# Nanobody design review: the strand surface of RNAP delta factor

A phenylalanine, set on a strand near a tryptophan and a histidine, is the landmark of this site on bacterial RNAP delta factor. The binder is a nanobody (VHH), numbered sequentially along its chain. Every structure here is computed, and every verdict on binding comes from a prediction rather than a measurement.

Target sequence, possibly a single domain: MKYLLFINFNSGLMHNRGYKTLRDVIESIKQLIDDEGLNVKKEKLLNICELKKHLNSQDDYFGQLSNGTWFHIQPQDVFKVIK

Starting nanobody: QVQLQESGGGLVQAGGSLRLSCKASGITGIIDVVTWYRQAPGKERELVALILDSGNTETVDSVKGRFTISRDNVQNTVYLEMNNLKPEDTAVYYCNAADYEERKSYWGQGTQVTVSS

Backbone model:
């Protein structure tokens, strides 16, 4: 898997899952937004190009939904062991 | 700034035990999650276990029942207790601490675990 997605709910519950593509990560976040009863168009999600630029700087991406739920994307590349 | 130091790695025979430590210093905010990863030569880094600020823990199936993650808040240290070690557990083990409010995570430099048959 090339990406880990962490979801940290306000309840203190956390989910994590691996994905092969960043597109699949984004679709999972959109599904989360929908499942939480939020409006995808009102959430400030980066598009795939913006997100890829951020992750290529070797930093994880952290986002927070309007209901306080956090999501965290971590690249799992073989070449990213330690900076 | 947050700095992480792993320790406790080494050479151990199959069936043996080790306890890894991840000591944090320079904490100025809340660390929402501490995660242990491992990476064997030529393989992708893999998640092993995590502990949340709440104290909730999770371990991956491949180590469930053998590895336990815990935390000492007085010492600012997260532990990975590894029992019944197998040669396939051989890897460099890294800890990562994520601070969601700062939108940053921090890595230690890793500690080598070698399990001989």
């Amino acid at each position: 898997m090339k990406y880990l997605l962490f979801i940290n709910f306000n309840s203190g519950l956390m989910h994590n899952r691996g994905y092969k593509t960043l597109r699949d990560v984004i679709e999972s976040i959109k599904q989360l937004i929908d499942d939480e009863g939020l409006n995808v168009k009102k959430e400030k999600l980066l598009n795939i190009c913006e997100l890829k630029k951020h992750l290529n700087s070797q930093d994880d991406y952290f986002g927070q939904l309007s209901n306080g739920t956090w999501f965290h994307i971590q690249p799992q590349d073989v070449f990213k062991v330690i900076k | 700034q947050v700095q992480l130091q792993e320790s406790g790695g080494g050479l151990v025979q199959a069936g043996g035990s080790l306890r890894l430590s991840c000591k944090a210093s320079g904490i100025t905010g809340i660390i929402d999650v501490v995660t242990w990863y491992r990476q064997a030569p030529g393989k992708e880094r893999e998640l092993v276990a995590l502990i949340l600020d709440s104290g909730n823990t999770e371990t991956v199936d491949s180590v469930k029942g053998r590895f336990t993650i815990s935390r000492d808040n007085v010492q600012n240290t997260v532990y990975l207790e590894m029992n019944n070690l197998k040669p396939e557990d051989t890897a460099v083990y890294y800890c990562n601490a994520a601070d969601y409010e700062e939108r940053k995570s921090y890595w230690g430099q890793g500690t080598q675990v070698t399990v001989s048959s």

That phenylalanine is target F62, and the binder's CDR3 meets it with A98, Y100 and R103. Binder V33, L50 and L52 gather around target M14, while framework residues Y37 and W107 rest against target Q74. Each variant is built on, and compared with, the parent sequence, meaning the best design so far.

## 1. L52I, N96Y and K104R

Combining L52I in CDR2 with N96Y and K104R in CDR3 gives a variant that underperforms in silico. Binder N96 only grazes target Q74, whereas Y96 hydrogen-bonds to target D60 and H72. The other mutated positions keep their contacts, but the framework loses packing against target L4 and Q74 and a hydrogen bond to target M1. Those losses may outweigh the new bonds, and the starting design stays.

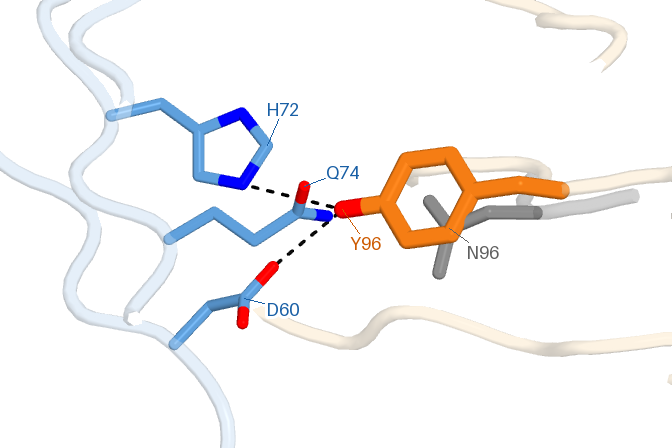
N96Y beside target D60, H72 and Q74, with the old side chain gray, the new one orange and target residues blue. Throughout, dashed lines are the polar contacts of just the one model drawn; the text counts only contacts that most of the models share.

## 2. D32Y, S54D and R103Y

With D32Y, S54D and R103Y, one in each CDR, the design underperforms badly in silico and is dropped. Binder D32 and S54 have no consistent partner, while R103 lies against target F62 and W70 and hydrogen-bonds to the F62 backbone. Losing the arginine is a plausible cause, but the variant has no reliable pose to inspect.

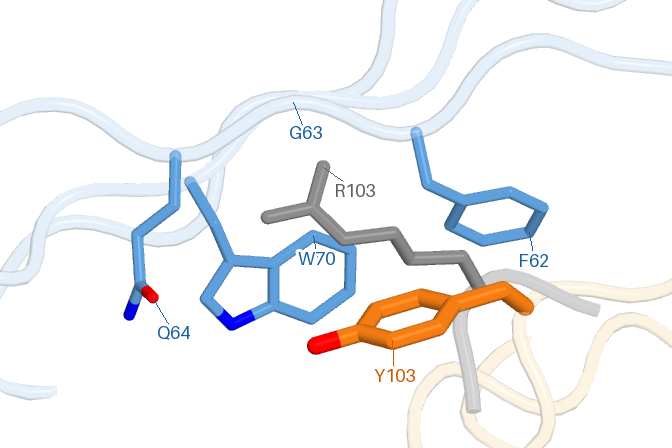
R103Y with target F62, G63, Q64 and W70.

## 3. L50I, N56Y and Y100T

The CDR2 mutations L50I and N56Y, together with Y100T in CDR3, underperform by a wide margin in silico and are discarded. In the parent sequence, L50 touches target M14, N56 brushes target G12, and Y100 nestles among target N8, F62, W70 and H72. Threonine is probably too small to replace that ring, though the variant's placement is uncertain and any of its mutations could contribute.

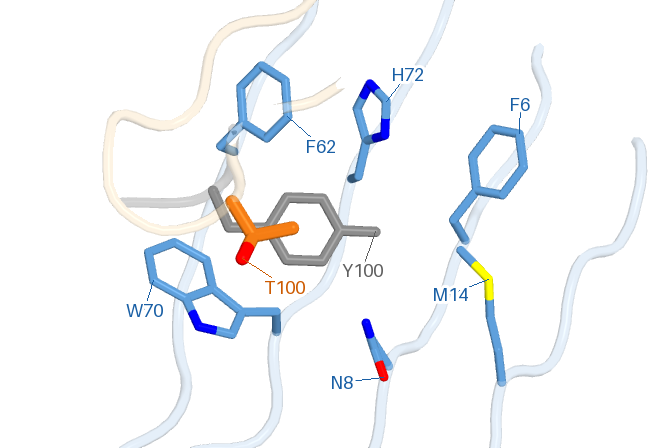
Y100T, overlaid on the parent pose, among target N8, F62, W70 and H72.

## 4. V33Q, L52N and E58N

The variant carrying V33Q in CDR1 and L52N and E58N in CDR2 outperforms the parent sequence in silico. Binder V33 and L52 offer only nonpolar contact with target M14. Now Q33 meets target F6 and hydrogen-bonds to target N8, while N52 bonds to N8 and the target G12 backbone without leaving M14. Binder N58 keeps the bond to target N16 and adds contact with M14.

Nearby, binder L50 reaches target F6 and binder N56 bonds to the G12 backbone, although framework L47 loses target L4. Amides appear to suit the polar groups around the methionine, but the credit cannot be divided. All three mutations carry forward.

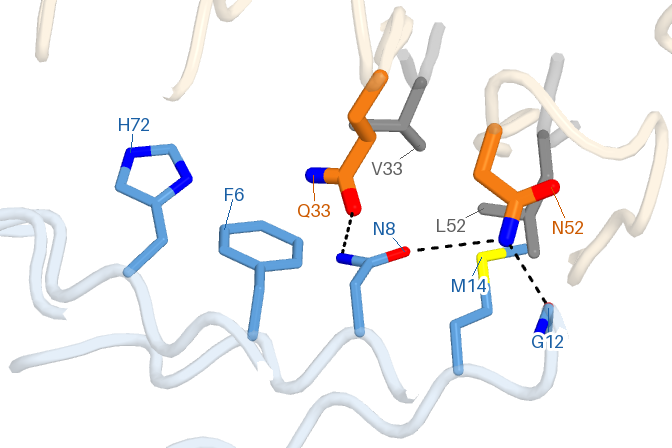
L52N and V33Q with target F6, N8, G12 and M14.

## 5. N52D

On its own, N52D in CDR2 underperforms severely in silico, so asparagine stays. Aspartate still touches target M14 but loses the bonds to target N8 and G12. Binder Q33 also lets go of N8, and binder L50 of target F6. Since the shape barely changes, the likely problem is the added charge or the loss of a hydrogen-bond donor.

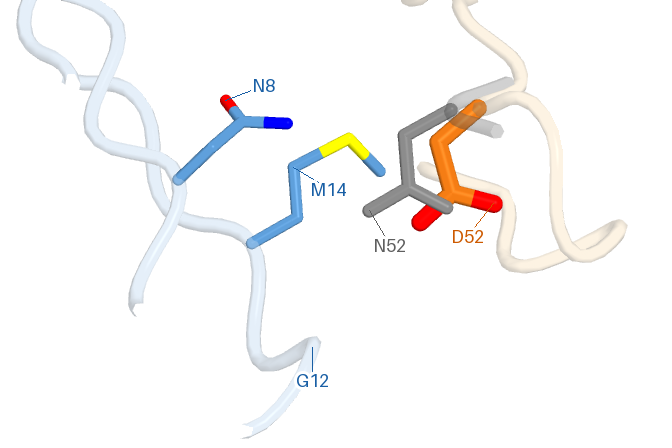
N52D with target N8, G12 and M14.

## 6. I51L, N52L and S105K

Making I51L and N52L in CDR2 alongside S105K in CDR3 yields a variant that greatly underperforms in silico and is set aside. No dependable pose emerges. Binder I51 is peripheral, but leucine cannot reproduce the side-chain bonds of N52, and a long lysine replaces the serine that bonds to target D60. Either change could matter.

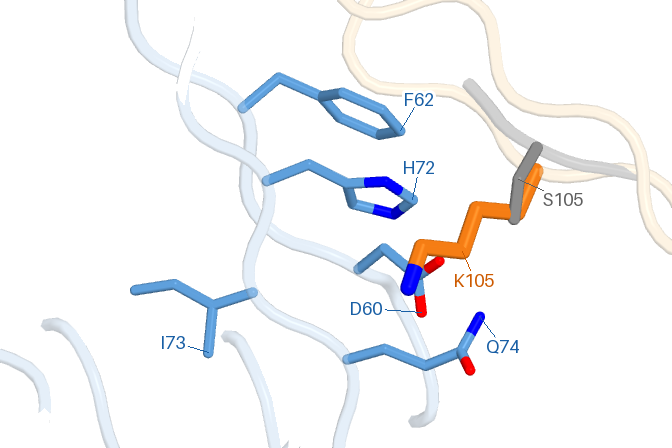
S105K, overlaid on the parent pose, near target D60, F62 and Q74.

## 7. I51V

I51V in CDR2 ties with the parent sequence in silico and is not adopted. The shorter side chain gives up a faint contact with target M14, and framework Q39 picks up target F79. Position 51 seems to contribute little directly.

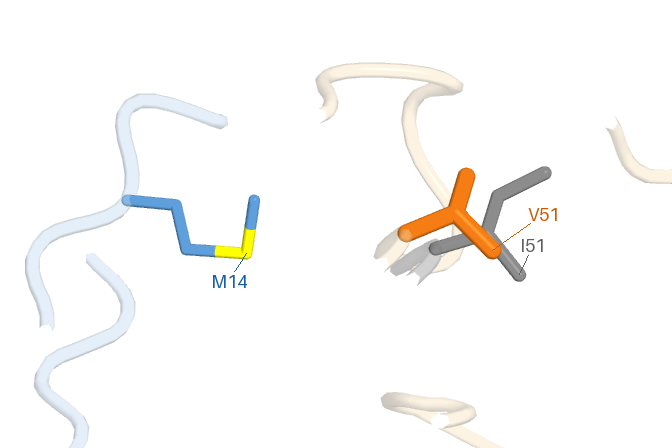
I51V near target M14.

## 8. N52Y

The CDR2 mutation N52Y underperforms in silico, leaving the parent sequence in place. Tyrosine retains target M14 but not the bonds to target N8 and G12. Binder Q33 loses its bond to N8 and binder L50 loses target F6 and M14, although L47 regains target L4. The ring probably crowds a spot where a compact amide fits.

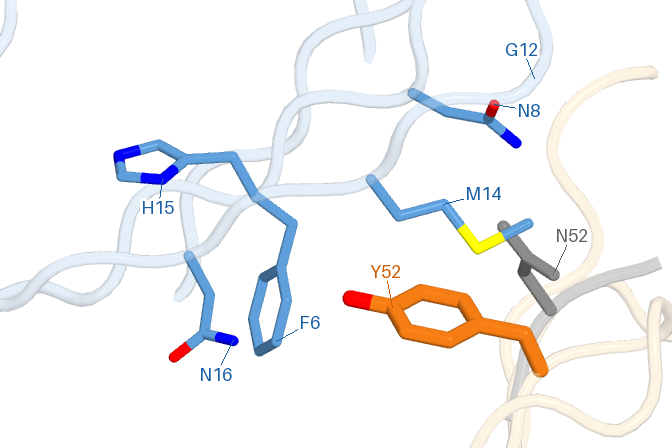
N52Y with target F6, N8, G12 and M14.

## 9. S54N, R103M and S105N

Together, S54N in CDR2 and R103M and S105N in CDR3 underperform heavily in silico, and the variant is rejected. In the parent sequence, S54 skims target G12, S105 bonds to target D60, and R103 forms a salt bridge with target E43 besides engaging F62 and W70. Methionine preserves neither the charge nor the donor groups of arginine. That may explain the result, but there is no trustworthy pose and no mutation is isolated.

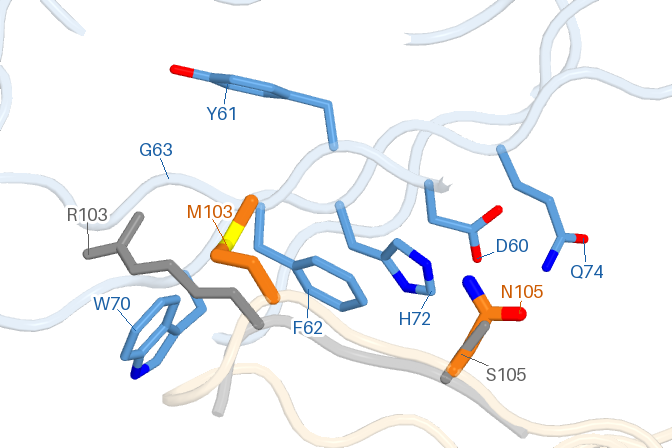
R103M and S105N, overlaid on the parent pose, with target D60, F62 and W70.

## 10. S54A

S54A in CDR2 performs about as well as the parent sequence in silico, and serine is retained. Alanine turns a glancing contact with target G12 into fuller packing without evident benefit. The hydroxyl looks dispensable.

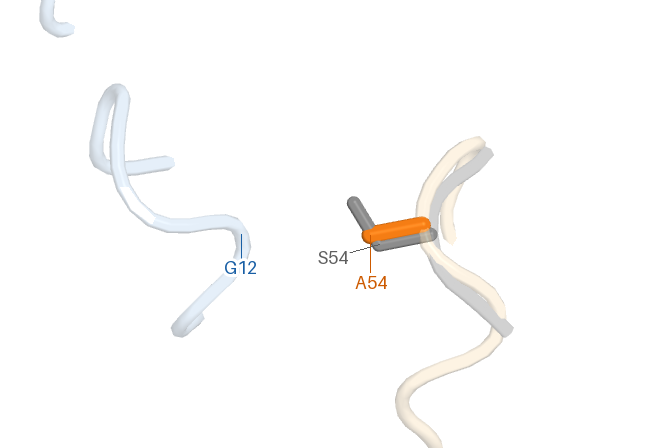
S54A beside target G12.

## 11. S105P

With S105P in CDR3, the design underperforms drastically in silico and goes no further. Proline removes the hydroxyl available to target D60, lacks a backbone NH and restricts the loop's shape. The variant cannot be placed reliably, so a lost bond and a distorted loop both remain possible.

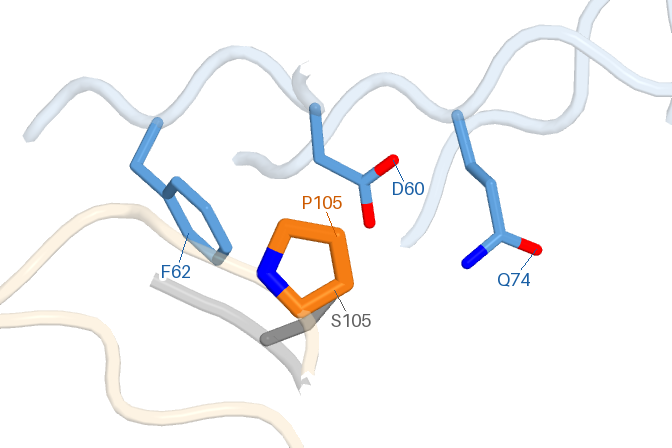
S105P, overlaid on the parent pose, with target D60, F62 and Q74.

## 12. S54N, A98G and K104F

A variant joining S54N in CDR2 to A98G and K104F in CDR3 underperforms sharply in silico and is abandoned. Binder S54 and K104 only skirt target G12 and F62, respectively, whereas A98 sits against F62. Glycine removes that methyl group and may loosen the loop, but without a credible pose the cause is unresolved.

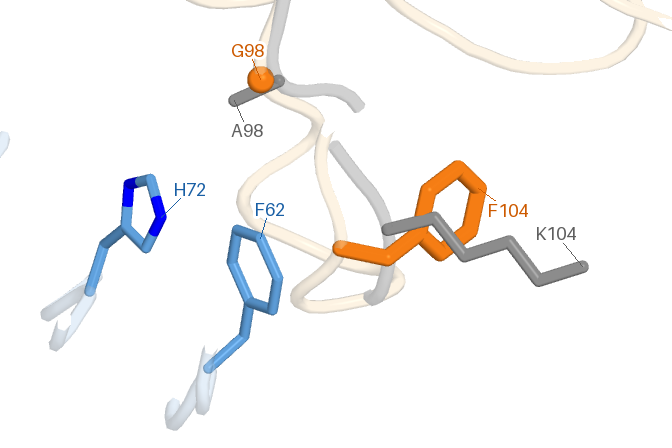
K104F and A98G, overlaid on the parent pose, with target F62 and H72.

## 13. N96K

N96K in CDR3 comes out level in silico and is not carried forward. Where asparagine hardly reaches target Q74, lysine lies against it, hydrogen-bonds to it and forms a salt bridge with target D60. Framework W107 also gains target V78. The contacts do not explain why this brings no predicted gain.

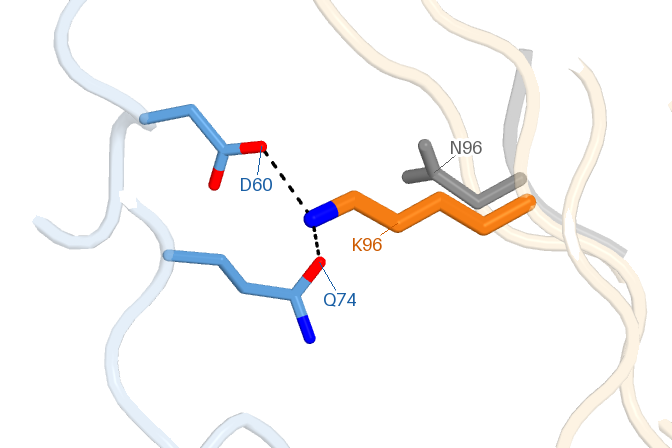
N96K with target D60 and Q74.

## 14. Y100F

In CDR3, Y100F outperforms in silico and joins the parent sequence. The hydrogen bond to target N8 disappears, yet the ring keeps its contacts with target N8, F62 and W70 and adds H72. Framework W107 gains target I82. This largely aromatic patch may accommodate the ring better when there is no hydroxyl to satisfy.

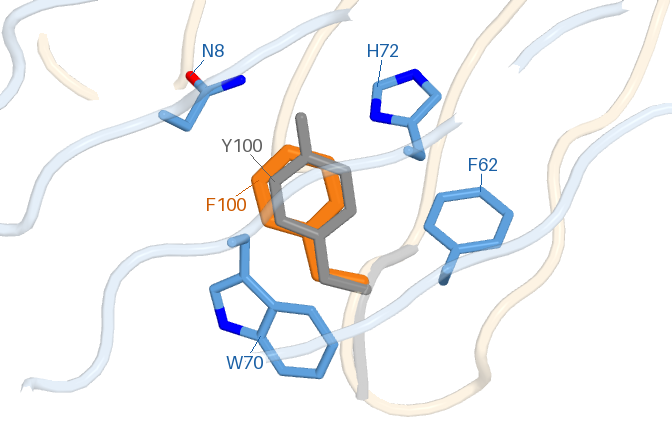
Y100F among target N8, F62, W70 and H72.

## 15. S105N

Made alone, S105N in CDR3 outperforms the parent sequence in silico and is kept. Asparagine preserves the hydrogen bond to target D60 and adds packing against D60 and F62, although binder Q33 loses target F6. Its extra reach seems to fill space while keeping a polar partner for the carboxylate. This points to S54N or R103M as the trouble in variant 9, though that variant also had Y100.

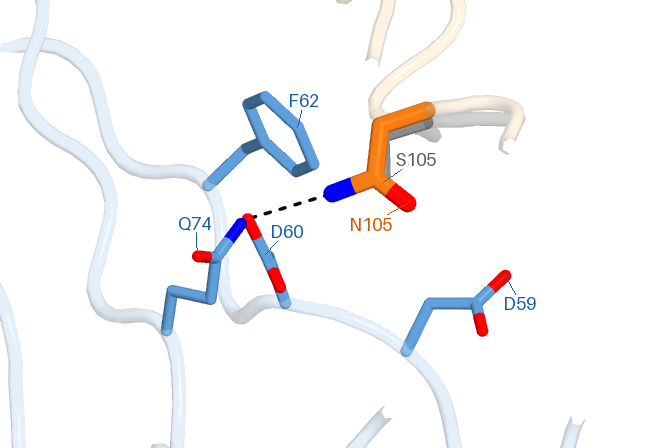
S105N with target D59, D60, F62 and Q74.

## 16. A98F

A98F in CDR3 underperforms by a large margin in silico, so alanine remains. Its methyl group already touches target F62, and the variant has no convincing pose. A phenyl ring probably needs more room than this position offers.

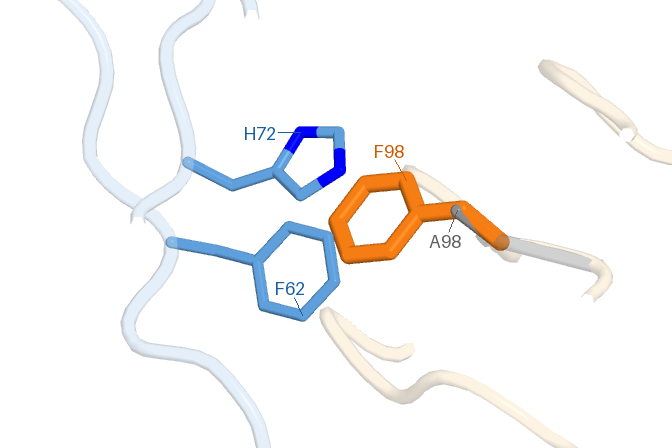
A98F, overlaid on the parent pose, with target F62 and H72.

## The best design and what the target wants

The best design is variant 15, carrying V33Q, L52N, E58N, Y100F and S105N. It far outperforms the starting nanobody in silico, and its interface is predicted with confidence.

Final nanobody: QVQLQESGGGLVQAGGSLRLSCKASGITGIIDQVTWYRQAPGKERELVALINDSGNTNTVDSVKGRFTISRDNVQNTVYLEMNNLKPEDTAVYYCNAADFEERKNYWGQGTQVTVSS

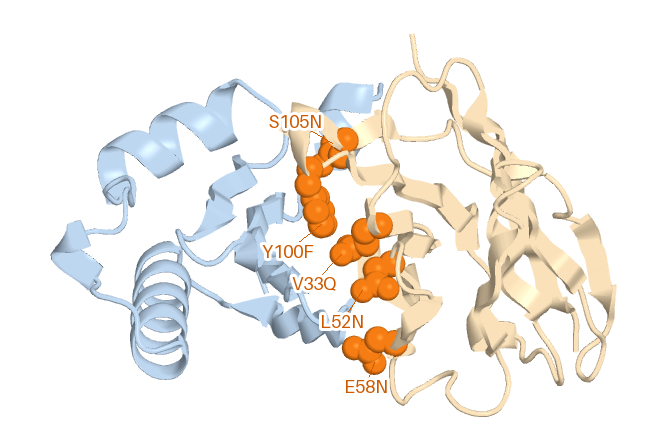
The final complex, with the target pale blue, the binder pale orange and side chains that differ from the start as orange spheres.

Around target N8, G12, M14 and N16, the predictions favor neutral amides at binder positions 33, 52 and 58. The evidence is strongest for N52, while Q33 and N58 are supported only as part of that set.

Around target F62, they favor phenylalanine at binder position 100, a small alanine at 98, and asparagine at 105 to reach target D60. Binder R103 is worth preserving, although it is only ever replaced alongside other mutations. Framework Y37, R45, L47 and W107 complete the modelled interface and remain unvaried.

The predictions argue against aspartate or tyrosine at binder position 52, proline at 105 and a bulky ring at 98. They tolerate I51V, S54A and N96K without rewarding them, so extra contacts alone are no assurance of stronger predicted binding.